Tuning a minibinder against a Planctomycetota sigma-54 factor interaction domain-containing protein

Target sequence: MSKETDKPELPGTGIRVLIVDDDEAHAQAVAESLERVGYECTVAGSGEKGLSLIEKETYDVVVTDLRMGEIDGLTLLRRTKEELPDAEVILLTGHASVQSALAAGQAGTKRGTGETAQ

Starting binder, 67 residues: PPSSYRLRLLYPERMNIGGREVELVIIAMEDEEGSRRLPFIEVKEPTDDPEFIRALVDEVIRRRRAR

Modelled complex:
Amino acid sequence: MSKETDKPELPGTGIRVLIVDDDEAHAQAVAESLERVGYECTVAGSGEKGLSLIEKETYDVVVTDLRMGEIDGLTLLRRTKEELPDAEVILLTGHASVQSALAAGQAGTKRGTGETAQ
Amino acid sequence: PPSSYRLRLLYPERMNIGGREVELVIIAMEDEEGSRRLPFIEVKEPTDDPEFIRALVDEVIRRRRAR
Repeated sequence: MSKETDKPELPGTGIRVLIVDDDEAHAQAVAESLERVGYECTVAGSGEKGLSLIEKETYDVVVTDLRMGEIDGLTLLRRTKEELPDAEVILLTGHASVQSALAAGQAGTKRGTGETAQ
Repeated sequence: PPSSYRLRLLYPERMNIGGREVELVIIAMEDEEGSRRLPFIEVKEPTDDPEFIRALVDEVIRRRRAR
């Protein structure tokens, strides 16, 4: 006779995640890892697709690369906060940082946090 | 983008997840309508490890629940 057991709730139960990544194999690996713990994942293979999805659906977490070709991660960050203000955004920058991208000629902000010798 | 705005780093918090250092970054976006905050997580060191990304998402959700 099997014993009565409670099903453990997975950490990601009820949480929707959007993964924006032009490396489709990597995005699938990330989605599989998240789905193992209960997250519901959607993969967008481009920044343009990611923008389309955030305008149509609700997500709790958006994971995106900064270095996507056509639509950069900063654009996606801004639009996500406009469309889904409660969504958490994770920006994967690699060698570039948000500070460096801003310094490269975006909005009128100059060096804001002292020395750049970091 | 039709409106001009400024971005200013407000308050980074450093965290350790899966043995890697990440930053919670908050940027103020100031435009004609006012100032609003754009909190996000920036991962400065290169990684494509799906298990690290899962651990990061777990931590982000844990922090959201604790608010």

The binder's third strand paired with the target strand carrying Val89 to Leu91, while its helix lay across a largely hydrophobic patch including target Val30, Leu34 and Ile90. Every structure and outcome here reflects a computational prediction rather than an experiment. Each variant changed the binder and was compared with the parent sequence, the best design up to that point.

The first variant was L7E+L38Y+R64N. Binder Leu7 had rested against target Leu102, Leu38 against target Lys81, and Arg64 had formed a salt bridge with target Asp60. The predicted binding call was no change, and the parent stayed. Tyr38 kept its neighbour, but Glu7 disengaged and Asn64 only grazed target Glu88. A new contact between binder Met29 and target Leu77 may have offset the losses.

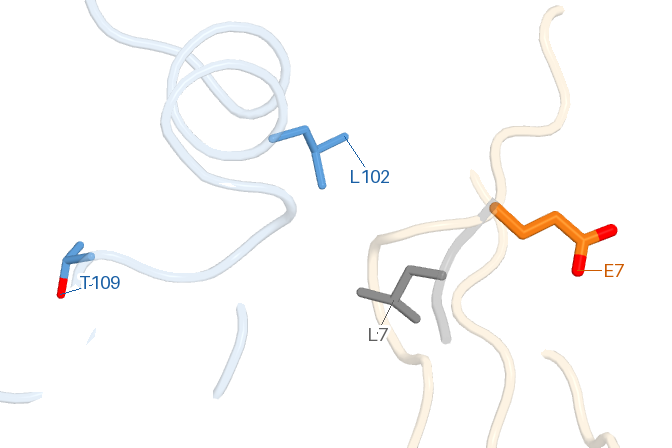
L7E near target Leu102 and Thr109, with the old side chain gray, the new one orange and target residues blue. Throughout, dashed lines are the polar contacts of just the one model drawn; only those that persist from model to model count as bonds in the text.

D48L replaced a loop aspartate that lay against target His26 and hydrogen-bonded to it through the backbone. This variant was expected to bind on par with the parent and was not kept. Leucine preserved that bond, which needs no particular side chain, and also reached target Arg67 and Leu92 without evident benefit.

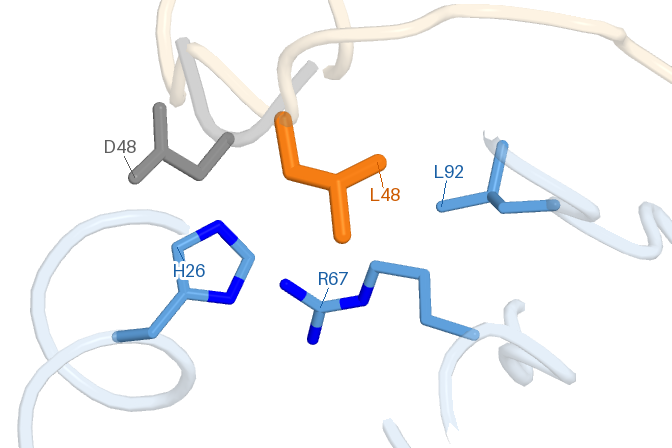
D48L with target His26, Arg67 and Leu92.

F40H+I41Y+T47S altered the pairing strand and the following loop. Binder Phe40 had touched target Leu77, Val89, Leu91 and Val98, Ile41 had made backbone hydrogen bonds with target Val89 and Leu91, and Thr47 had no lasting partner. The model indicated a stronger interface, making this the parent. His40 gave up only target Val98, Ser47 stayed free, and Tyr41 kept the pairing while covering target Ile90. That added hydrophobic contact plausibly helped, although no swap was tested alone.

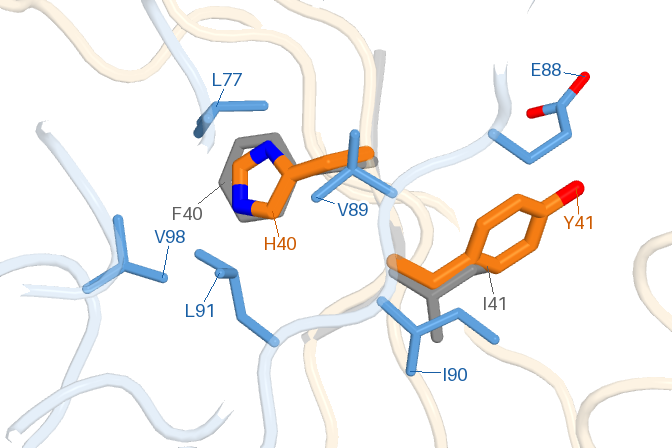
F40H and I41Y with target Leu77, Val89, Ile90, Leu91 and Val98.

R37L changed a third-strand arginine that made no regular contact with the target. The swap was predicted to render the binder stickier and was carried forward. Leu37 had no target partner either, so the contacts did not explain the gain.

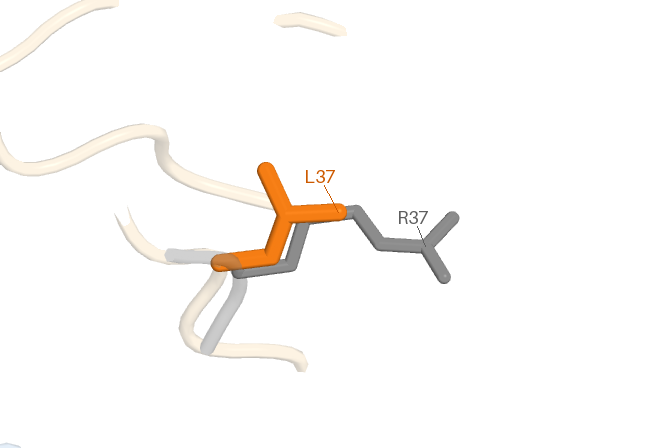
R37L, with no target residue near enough to draw.

With E45P swapped in for a loop glutamate that had no stable partner, the binder ended up weaker in the prediction, and the swap was dropped. Pro45 merely brushed target Thr93, while binder Pro46 lost target Leu92. Proline's restricted backbone may have distorted the loop.

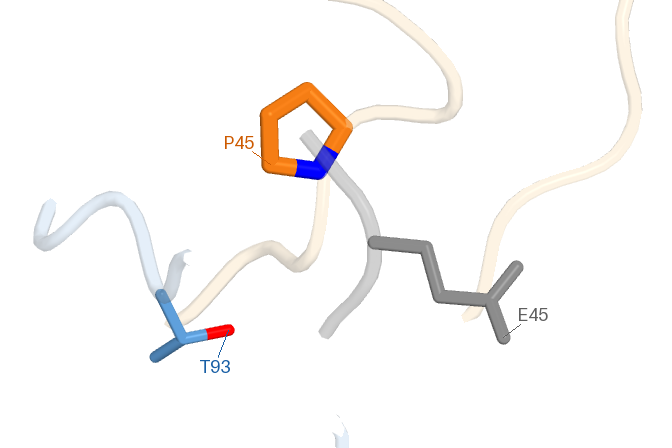
E45P beside target Thr93.

P39S replaced a proline that nestled against target Lys81 and hydrogen-bonded to it through the backbone. The computed call was a loss, so the parent stood. Serine retained the bond but not the close packing, and the binder shifted on the target. The ring may have helped seat this end of the strand.

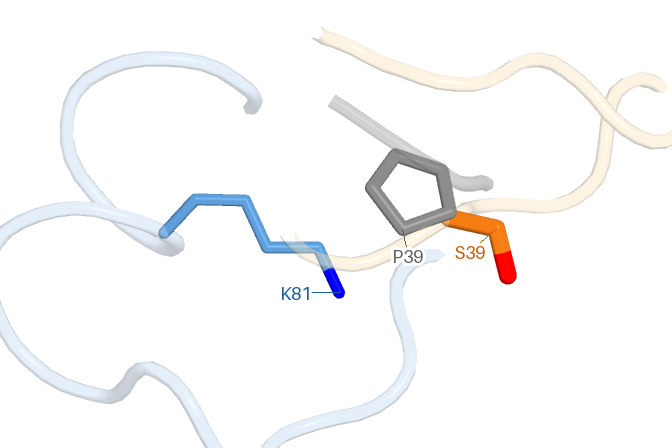
P39S beside target Lys81.

L7P changed the first-strand leucine, which by then touched target Leu74 and Leu102. The variant was expected to bind more weakly than the parent and was set aside. Pro7 held neither partner, and proline also lacks the amide hydrogen used in strand pairing. Since the earlier variant containing L7E had broken even, strand disruption may have mattered alongside the lost contacts.

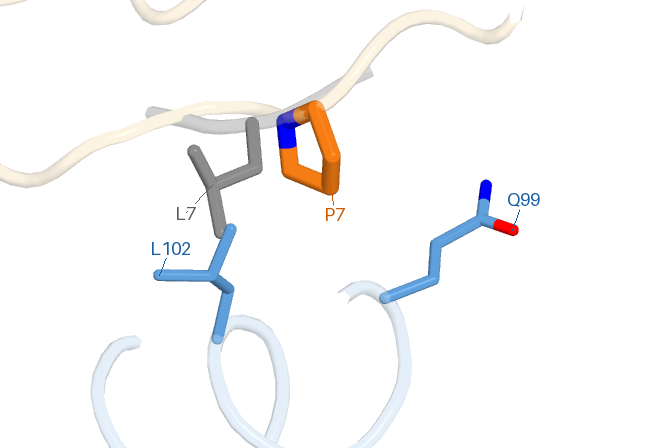
L7P near target Gln99 and Leu102, with the old binder overlaid on the new pose.

Next came D48S+F52W+D58N. Binder Asp48 had its backbone bond to target His26, Phe52 had no consistent contact, and Asp58 touched and hydrogen-bonded to target Tyr39. The model suggested a strengthened interface, and all three swaps entered the parent. Ser48 and Asn58 kept those bonds, Ser48 also leaned on target His26, and Trp52 skimmed target Leu92. Binder Arg54 and Arg65 gained hydrogen bonds to target Ser33 and the target Thr13 backbone, respectively, so the helix may have settled better overall.

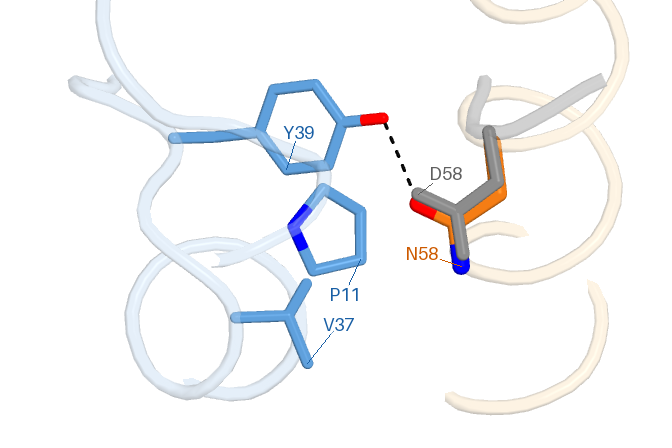
D58N with target Pro11, Val37 and Tyr39.

In R36K+P50M+N58I, the outgoing Arg36 had sat near the like-charged target Arg78, Pro50 against target Ala29 and Val30, and Asn58 had hydrogen-bonded to target Tyr39. These swaps were predicted to make the binder far less sticky and were discarded. Lys36 only grazed target Lys81 and Glu82, Met50 added target Ser33, and Ile58 lay against target Pro11 and Tyr39 but could not keep the side-chain hydrogen bond. Binder Arg65 also lost its bond to target Thr13. Those missing polar links were possible causes, as was losing a proline suited to the helix's start.

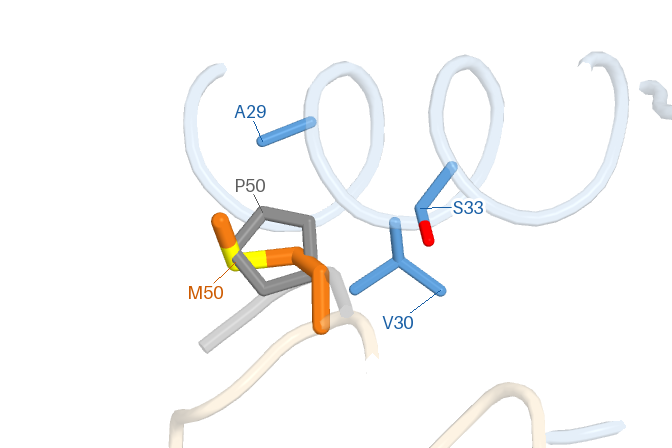
P50M with target Ala29, Val30 and Ser33.

L7S+K44M replaced Leu7, then against target Leu74, and Lys44, which lightly touched target Gly94 and His95. The binder came out weaker in the prediction, and neither swap survived. Ser7 only brushed target Leu102, and Met44 remained marginal. Lost hydrophobic contact may have contributed, though the second swap clouded the attribution.

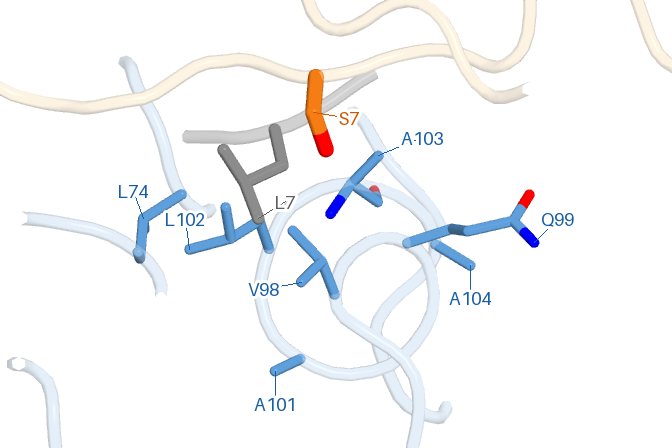
L7S near target residues including Leu74, Val98 and Leu102.

P39T+I53L changed the proline at target Lys81 and a helix isoleucine resting on target Val30. The predicted call was no change, leaving the parent in place. Like serine, Thr39 kept only the backbone bond, while Leu53 extended to target Val63 and Leu92. A loss and a gain may have cancelled.

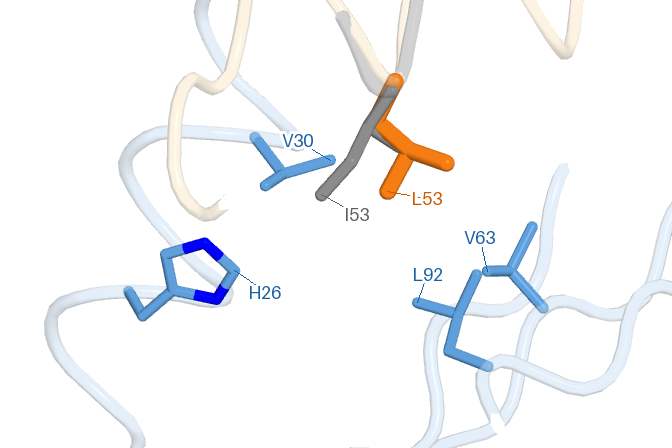
I53L with target His26, Val30, Val63 and Leu92.

L38I+E42D+E45L followed. Binder Leu38 had touched target Leu77, Arg78 and Lys81, Glu42 had touched target Leu91, and Glu45 had been free. Weaker binding than the parent's was expected, and the variant was dropped. Ile38 lost target Arg78, Asp42 moved to target Ser97 and Val98, and Leu45 found no partner. Binder Pro39 also lost its bond to target Lys81, suggesting a less well seated strand.

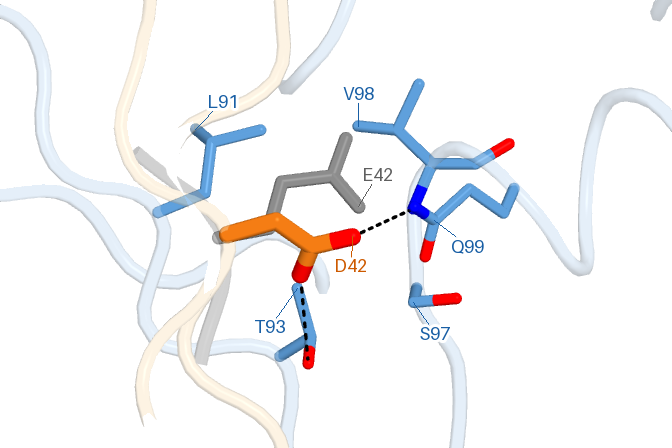
E42D with target Leu91, Thr93, Ser97 and Val98.

R8L+Y41F+R64E replaced Arg8, which grazed target Lys110, Tyr41, which paired with the target strand, and Arg64, salt-bridged to target Asp60. The model indicated a greatly weakened interface, so the parent remained. The binder moved, Leu8 made no lasting contact, and Phe41 still covered target Ile90 but lost the backbone pairing. Glu64 placed a negative charge beside target Glu88. As neutral Asn64 had been tolerated in the first variant, repulsion seemed a likelier culprit than the missing salt bridge, although the other swaps could have contributed.

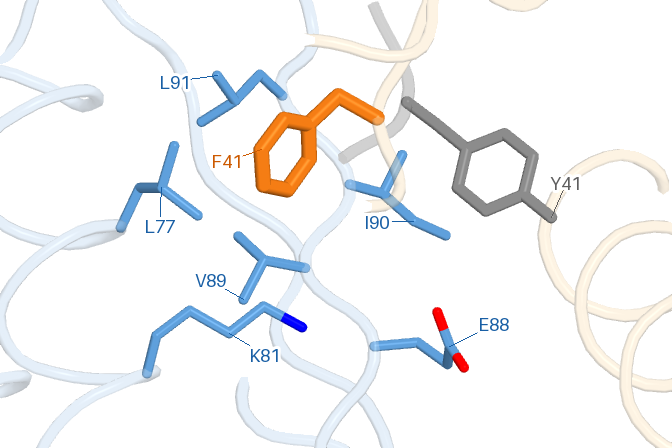
Y41F with target Glu88, Val89, Ile90 and Leu91.

I53H changed the isoleucine on target Val30 by itself. It was predicted to make the binder stickier and joined the parent. His53 kept target Val30 and reached target His26, while binder Lys44 gained a backbone hydrogen bond with target Gly94. A flat, partly polar ring may suit this border between hydrophobic and polar residues, though some contacts with target Leu74 and Leu77 lapsed.

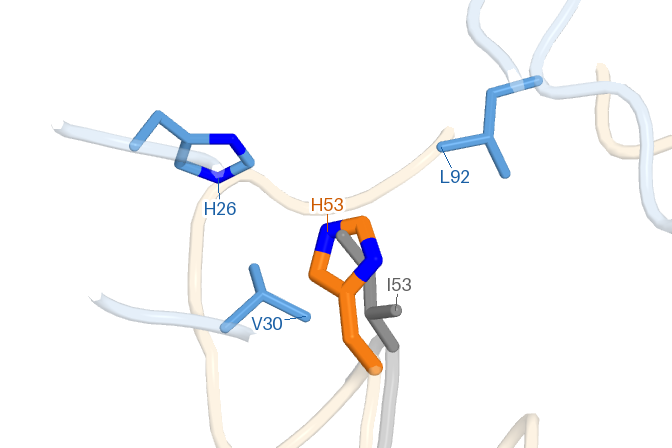
I53H with target His26, Val30 and Leu92.

P12R+S35R altered two strand positions with no dependable target contact. With these swapped in, the binder ended up stronger in the prediction and became the parent. Neither arginine engaged the target, but binder Tyr5 and Met29 gained target Leu74, and binder Ile27 moved from target Val98 to Leu102. Any benefit was probably indirect, perhaps through the shape of the binder's sheet.

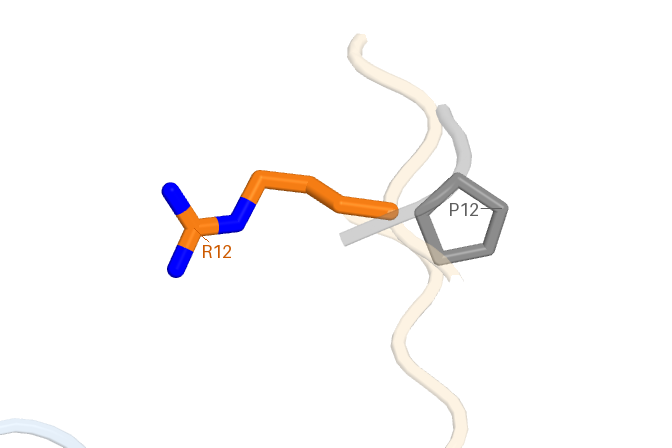
P12R, with no target residue near enough to draw.

M29Y+H40L replaced Met29, which touched target Leu74 and Arg78, and His40, which touched target Leu77, Val89 and Leu91. The computed call was a loss, and the variant was rejected. Leu40 kept the same neighbours, but Tyr29 and binder Tyr5 both lost target Leu74. The stiffer tyrosine may have fitted less well than methionine, though H40L could have shared the blame.

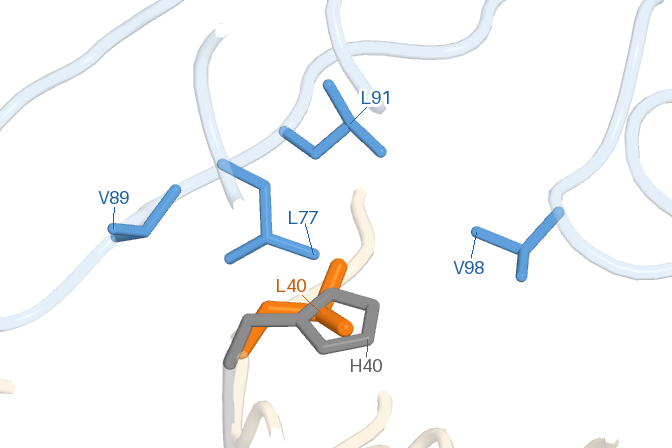
H40L with target Leu77, Val89, Leu91 and Val98.

The best design carried P12R+S35R+R37L+F40H+I41Y+T47S+D48S+F52W+I53H+D58N. It was predicted to bind far better than the start, with a confidently modelled interface.

Final sequence: PPSSYRLRLLYRERMNIGGREVELVIIAMEDEEGRRLLPHYEVKEPSSDPEWHRALVNEVIRRRRAR

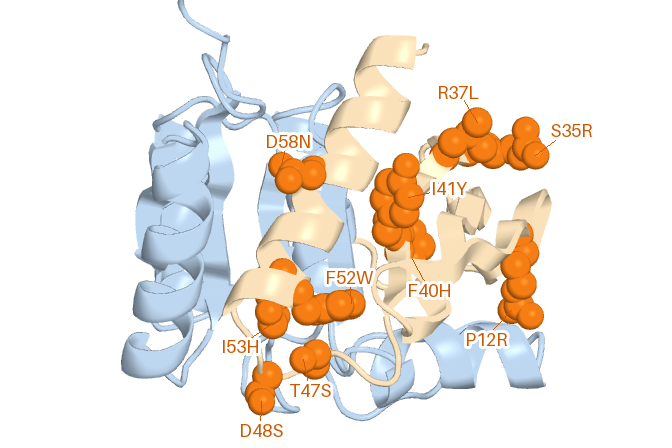
The final complex, with the target pale blue, the binder pale orange and the changed side chains as orange spheres.

For this target, the predictions favored a binder strand whose positions 41 and 43 paired with the backbone of target Val89, Leu91 and Thr93. The preferred side chains there included proline at 39, histidine at 40 and tyrosine at 41, the last covering target Ile90. Binder Leu7, Ile27 and Met29 supplied hydrophobic contact with target Leu74 and Leu102.

Along the helix, the predictions favored histidine at 53 over target Val30, and aliphatic residues at 56, 57, 60 and 61 against the patch around target Leu34, Tyr39 and Ile90. They also leaned toward a hydrogen-bonding side chain at 58 for target Tyr39 and arginine at 64 near target Asp60 and Glu88, although those positions changed only alongside others.

The clearest swaps to avoid were proline at 7 or 45 and serine at 39, each predicted to weaken binding on its own. Negative charge at 64 and a nonpolar residue at 58 were suspect, having appeared in the largest predicted losses. Extra hydrophobic contact did not guarantee a gain, and some favored swaps, notably R37L, lay outside the interface.